# Substitutions in a minibinder directed at a Pseudomonas ThiS family protein

The target was a ThiS family protein from Pseudomonas.

Target sequence: MPQIIIASQFADLTNGRKTWALPCANALQLMEGLRVDEPLLYSAIVEGDYRLKPFISLVIDDIPYADEEQWSEIPLNAHSTALIISAVAGG

Starting binder sequence: SEEEVAEYYYRLLQDLRREGTVTPRIARRLKRHSLRQAKKYAERGDDPENRFRALMFLIVAVSLERFLEDQ

Modelled complex:
Amino acid sequence: MPQIIIASQFADLTNGRKTWALPCANALQLMEGLRVDEPLLYSAIVEGDYRLKPFISLVIDDIPYADEEQWSEIPLNAHSTALIISAVAGG
Amino acid sequence: SEEEVAEYYYRLLQDLRREGTVTPRIARRLKRHSLRQAKKYAERGDDPENRFRALMFLIVAVSLERFLEDQ
């Protein structure tokens, strides 16, 4: 399963978890899975319809994404990683 | 302030580097991406929202450059 990695800045929103597995085949499913499984984290990083908030970077397999993307066109596989970081302190 | 954001992000990057989560390769890609985003918003319009986003991506790029120089 793809591995989700968050910066320690977000750990309080996920009950201290910084790495976990989330079944998804693309970035849209990743975002949908976060919305269901980690709603506090999702609220902190997403606004509107799957738009990342300012200064949020989603790095999938070493490729950074921000803002608005065609998320369903960004694939993930069983060896993929997704890193979530923010340039500002979030809460 | 711009300086506080830059310092915060730089320190976060150092922490992530120590954890093995961020590498110089990822940081270079983040810097390039931040510069593209800054250009995108600067060209989109001169309204306060576009100016804010362009500025903040430039600050992010500066922090990443500093981080890379220290590697």

All structures and changes in binding described here were predicted by computation, and none was measured.

1. The predicted effect of V60F, relative to the starting design, was to reduce binding. In the binder's third helix, Val60 only grazed target Ala87, whereas phenylalanine rested against it. New contacts formed elsewhere, but binder Tyr8 lost its hold on target Ala87 and Val88, and binder Tyr9 on target Ser86. The larger ring may therefore have disturbed the fit of the first helix. The starting sequence remained the working design.

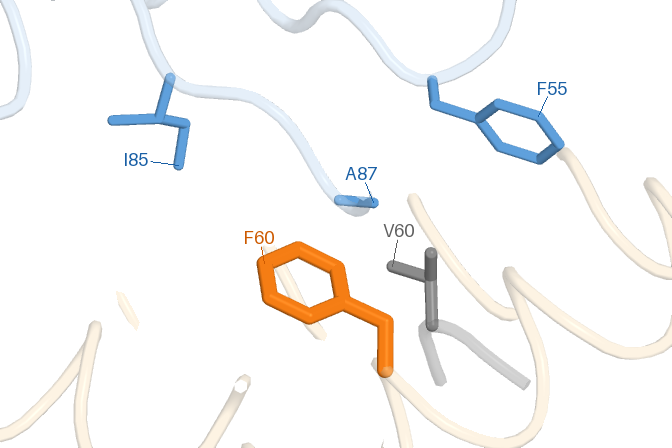
V60F beside target Phe55, Ile85 and Ala87, with the old side chain in gray, the new one in orange and target residues in blue. Throughout, dashed lines are the polar contacts of just the one model drawn; a bond that most other predictions lack is treated as absent in the text.

2. The variant combining Y9V and R29K was predicted to bind the target far worse and was set aside. In the first helix, valine retained the contact of binder Tyr9 with target Ala87 but not with Ser86. In the second, lysine lay against target Asp62 without the arginine's hydrogen bond to that residue's backbone or its contact with target Pro64. Either substitution could have contributed.

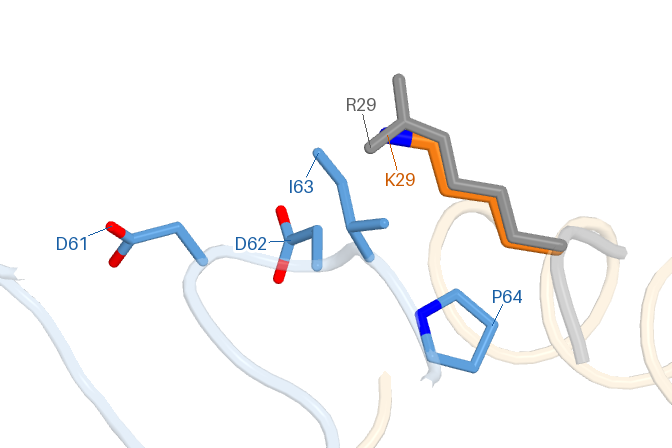
R29K with target Asp61, Asp62, Ile63 and Pro64.

3. The modelled interaction of the R29Y variant lost strength against the working design. Tyrosine lay against target Asp62 and Pro64, but the hydrogen bond to the Asp62 backbone was absent. Ring packing apparently did not compensate for that bond, and the arginine was retained.

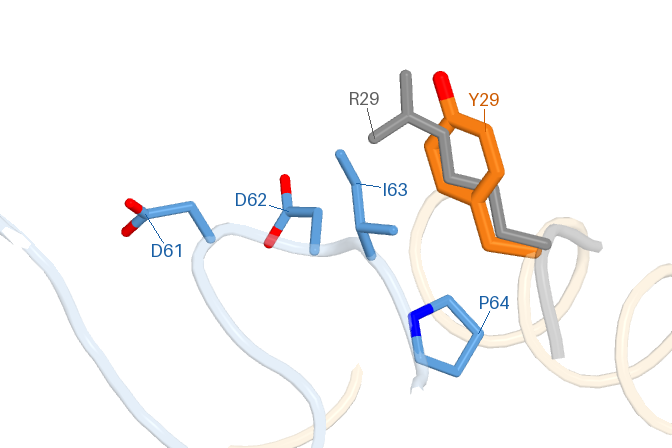
R29Y alongside target Asp61 to Pro64.

4. What I26K did to predicted binding was to reduce it greatly. Ile26, in the binder's second helix, had rested against target Asp62. Lysine might seem a natural partner for that acid, but the variant could not be placed reliably on the target, so no new contacts were available to explain the result. Isoleucine stayed.

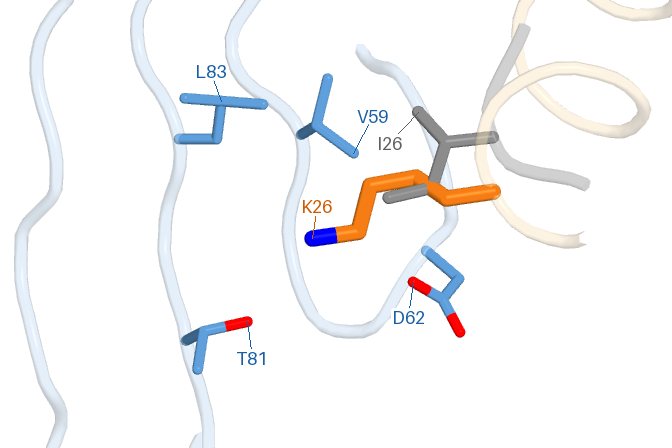
I26K with target Val59, Asp62, Thr81 and Leu83.

5. The L30G variant bound far worse in the prediction and was discarded. Binder Leu30 had reached from the second helix to the nonpolar side chains of target Pro64 and Ile85. Glycine offers no side chain for such packing and tends to destabilize helices. Both effects were plausible causes, although the variant's position on the target was too uncertain to distinguish them.

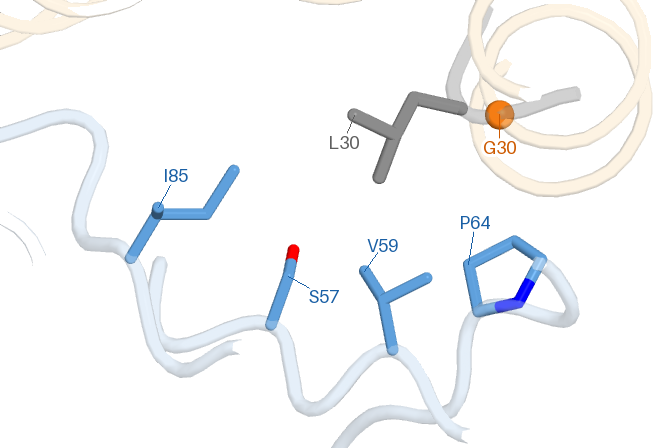
L30G, with the variant superimposed on the earlier design's pose, near target Ser57, Val59, Pro64 and Ile85.

6. With E19D, the computed interaction kept roughly the strength of the working design. Glu19, in the binder's first helix, formed a salt bridge with target Lys18, which the shorter aspartate scarcely reached. That bridge seemed to contribute little, and the substitution was not adopted.

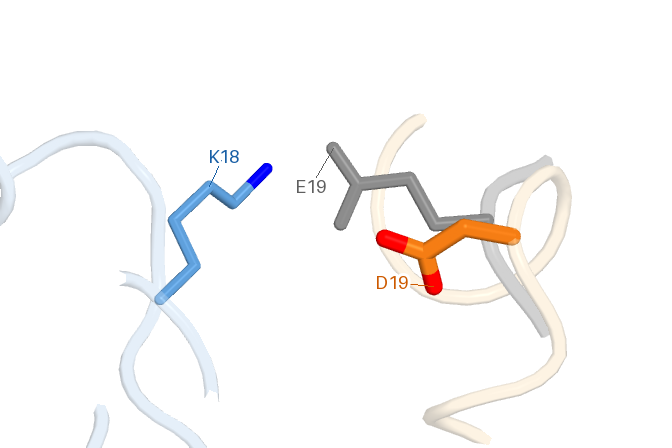
E19D next to target Lys18.

7. The effect of D15E on predicted binding was to improve it. Asp15, in the binder's first helix, had made no consistent contact with the target. Glutamate formed hydrogen bonds to both the backbone and side chain of target Ser8, along with a salt bridge to target Lys18. Since the charge was unchanged, the gain probably came from the reach of the extra methylene group. This variant became the working design.

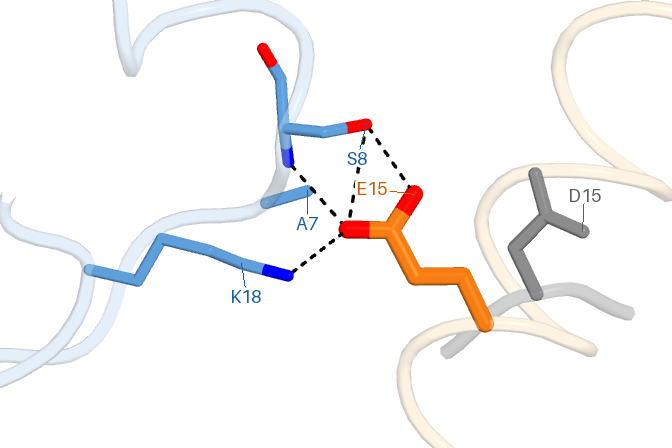
D15E with target Ala7, Ser8 and Lys18.

8. The L12Y variant was predicted to bind far worse and was not kept. Like the leucine it replaced in the first helix, tyrosine contacted target Ala7 and Gln9, and it added hydrogen bonds to Gln9 and the backbone of target Ser86. However, binder Tyr8, one turn away, lost its own bond to Gln9 and its packing against target Ala87 and Val88. The bulky ring appeared to make its contacts at its neighbour's expense.

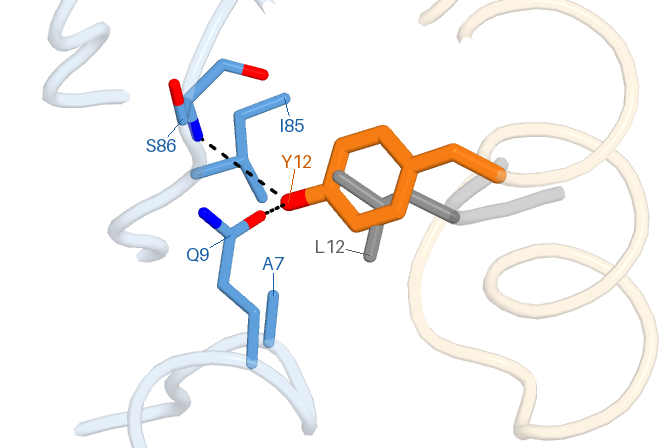
L12Y among target Ala7, Gln9, Ile85 and Ser86.

9. With Y9R and L12A together, the modelled interaction lost much of its strength, and the working design stood. The binder shifted on the target: position 9 exchanged target Ser86 for Val88 while keeping Ala87, and position 12 moved from target Ala7 and Gln9 to Val88 and Ala89. Hydrogen bonds from binder Tyr8 to target Gln9 and from binder Glu15 to the target Ser8 backbone disappeared. This variant alone could not assign the loss to either substitution.

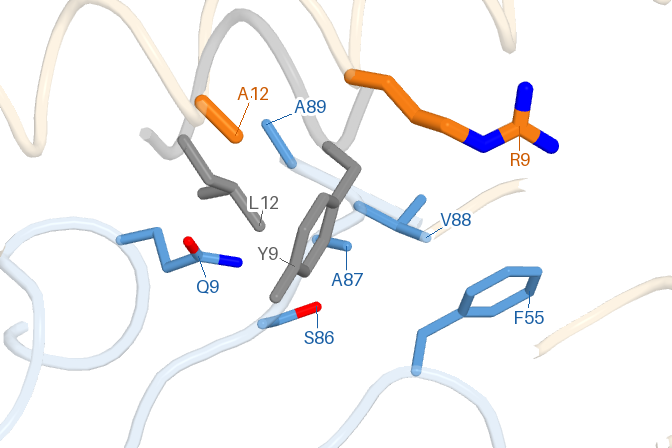
L12A and Y9R, with the old binder superimposed on the new pose, near target Gln9, Phe55 and Ser86 to Ala89.

10. The joint effect of L12F and M56Y was a large reduction in predicted binding, and neither was retained. Binder Phe12 added a contact with target Ile85, while Tyr56 in the binder's third helix added target Ala87 and Val88 and a hydrogen bond to the Ala87 backbone. Meanwhile binder Tyr8 and Tyr9 lost the same contacts as with V60F. Added aromatic bulk may again have crowded these tyrosines, though the two substitutions were not separated.

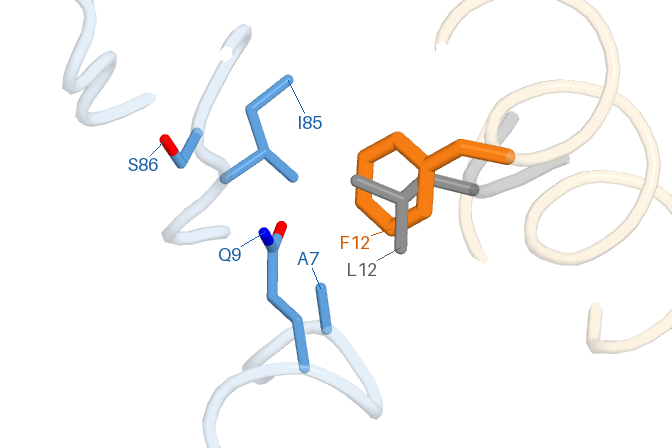
L12F with target Ala7, Gln9, Ile85 and Ser86.

11. The variant carrying L12A alone was predicted to bind better and became the working design. Alanine only brushed target Ala7, Gln9 and Ile85, but binder Tyr8 gained packing against target Gln9 and Ser86, and binder Tyr9 gained a hydrogen bond to target Ser57. A small side chain probably let the tyrosines settle more favourably. This apparently outweighed the loss of the Tyr8 hydrogen bond to Gln9 and of contacts from binder Lys40 and Phe52 to target Asp67 and Phe55, respectively. The result also implicated Y9R, alone or in combination, in the loss seen in variant 9.

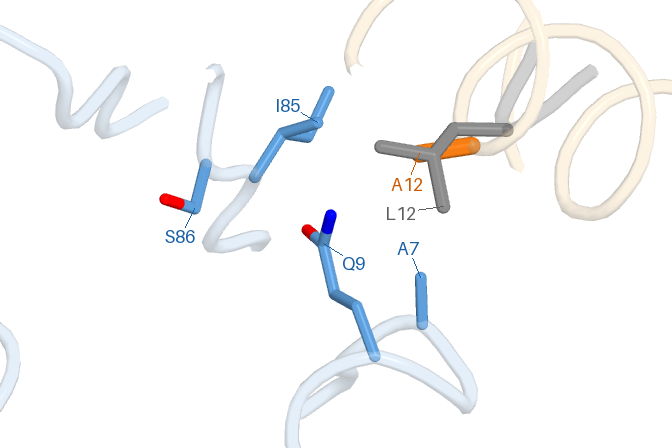
L12A beside target Ala7, Gln9, Ile85 and Ser86.

12. The computed interaction of the A12S variant was far weaker than that of the working design, so alanine stayed. Serine formed a hydrogen bond to target Gln9, while binder Tyr8 lost contact with target Ser86 and Ala87. Small size was evidently insufficient. The position seemed also to favour a nonpolar group, perhaps because a hydroxyl bonding to Gln9 altered how the helix sat.

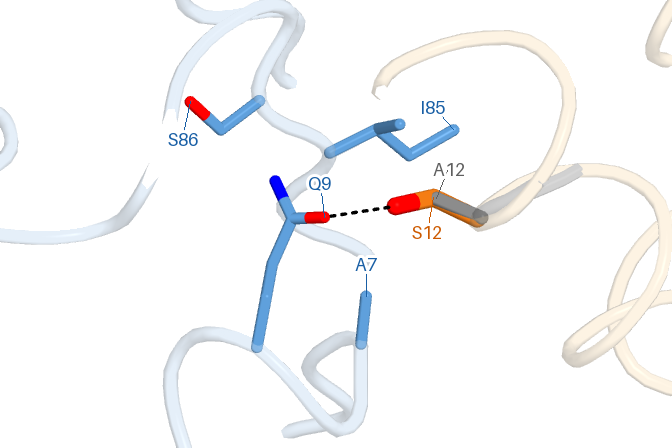
A12S near target Ala7, Gln9, Ile85 and Ser86.

13. What H33E and R53I together did to predicted binding was to reduce it, and both were dropped. In the second helix, binder His33 had lain along target Pro64, Tyr65 and Ala66 and hydrogen-bonded to the Tyr65 backbone, whereas glutamate contacted only Ala66. In the third, binder Arg53, despite lying near the like charge of target Arg51, had formed salt bridges with target Glu47 and Asp67 and a hydrogen bond to the target Leu52 backbone. Isoleucine met only target Phe55. Losses at either site could have accounted for the decline.

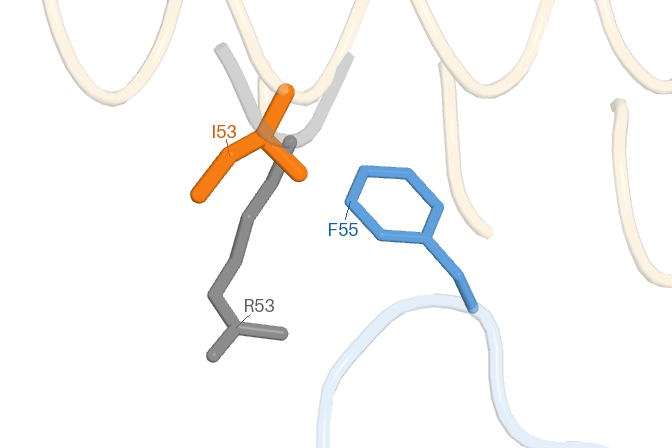
R53I, with the old binder superimposed on the new pose, beside target Phe55.

14. The variant with V5A and T21H was predicted to bind better, and both substitutions entered the working design. In the first helix, binder Ala5 kept the valine's contact with target Ala87 but not Val88. In the loop after that helix, binder His21 kept the threonine's contact with target Ile5 but not Leu83. These reduced contacts did not explain the gain, and neither substitution could be credited individually.

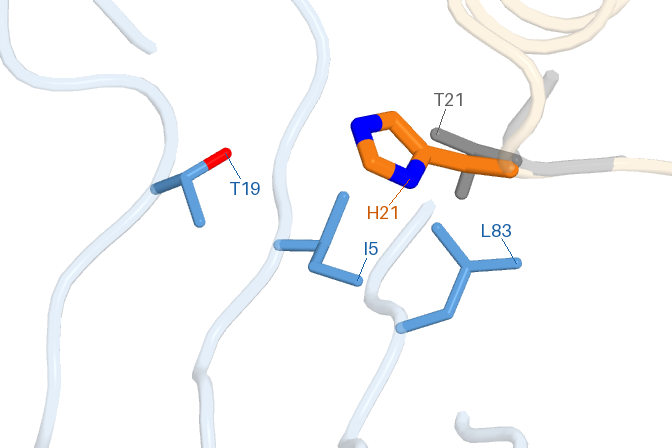
T21H with target Ile5, Thr19 and Leu83.

15. The modelled interaction of the K39R variant kept about the same strength. Neither lysine nor arginine at this second-helix position engaged the target consistently, which fitted a neutral exchange of one positive side chain for another. Lysine was retained.

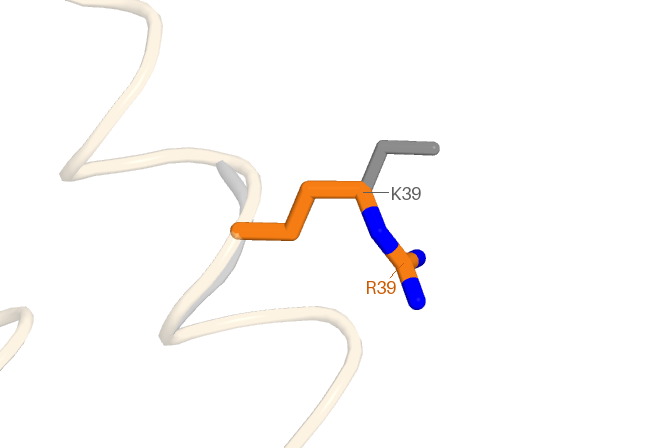
K39R, with no target residue near enough to be drawn.

16. R44E did essentially nothing to predicted binding and was not adopted. Arg44, in the binder's second helix, formed a salt bridge with target Glu68 but also lay near the positive charge of target Arg51. Glutamate made no lasting contact, so the removal of an attraction and a repulsion may have roughly cancelled.

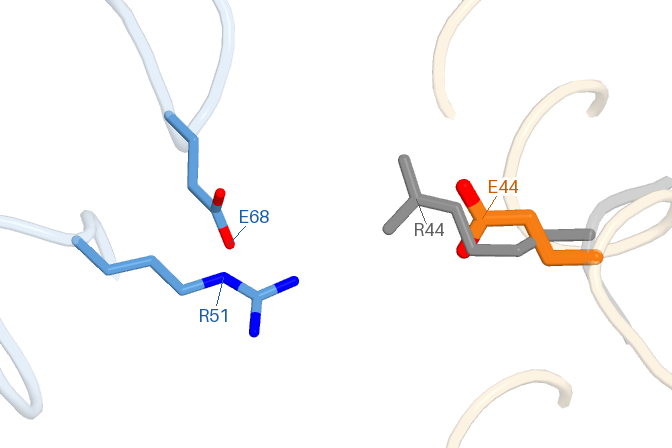
R44E with target Arg51 and Glu68.

The best design overall was variant 14, which carried V5A, L12A, D15E and T21H. It was predicted to bind far better than the starting design, and its interface was modelled with confidence.

Final binder sequence: SEEEAAEYYYRALQELRREGHVTPRIARRLKRHSLRQAKKYAERGDDPENRFRALMFLIVAVSLERFLEDQ

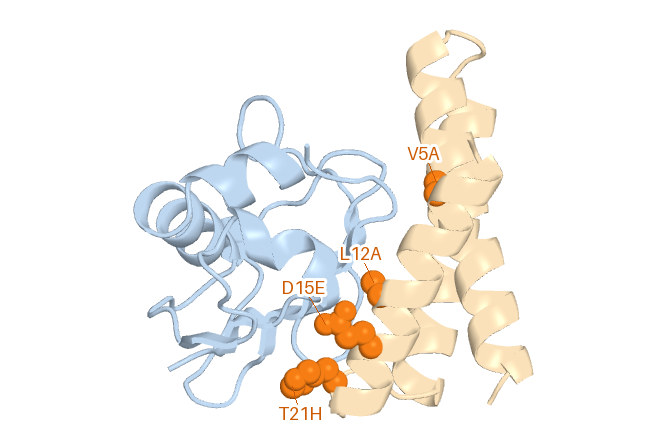
The whole final complex, with the target in pale blue, the binder in pale orange and side chains that differ from the start as orange spheres.

Taken together, the predictions favoured a first helix that laid binder Tyr8 and Tyr9 along the target stretch from Ile85 to Ala89, with binder Leu16 against target Ala7, Leu83 and Ile85. They favoured a small, nonpolar alanine at binder position 12 and a glutamate at position 15, long enough to reach target Ser8 and Lys18. Binder Ala5 and His21 were supported only as a pair. In the second helix, the preferred side chains were hydrophobic ones at positions 26 and 30 and an arginine at 29 that bonded to the backbone of target Asp62. Binder His33 and Arg53, tested only together, were best retained, the former beside target Pro64 to Ala66 and the latter paired with target Glu47 and Asp67. Binder positions 19, 39 and 44 tolerated the substitutions tried.

The predictions disfavoured added aromatic bulk at binder positions 12 and 60, a hydroxyl at 12, lysine at 26 and glycine at 30, as well as both combinations that replaced binder Tyr9. New hydrogen bonds and extra packing brought no predicted benefit when they came with a loss of contact between the binder's first-helix tyrosines and target Ser86 to Val88.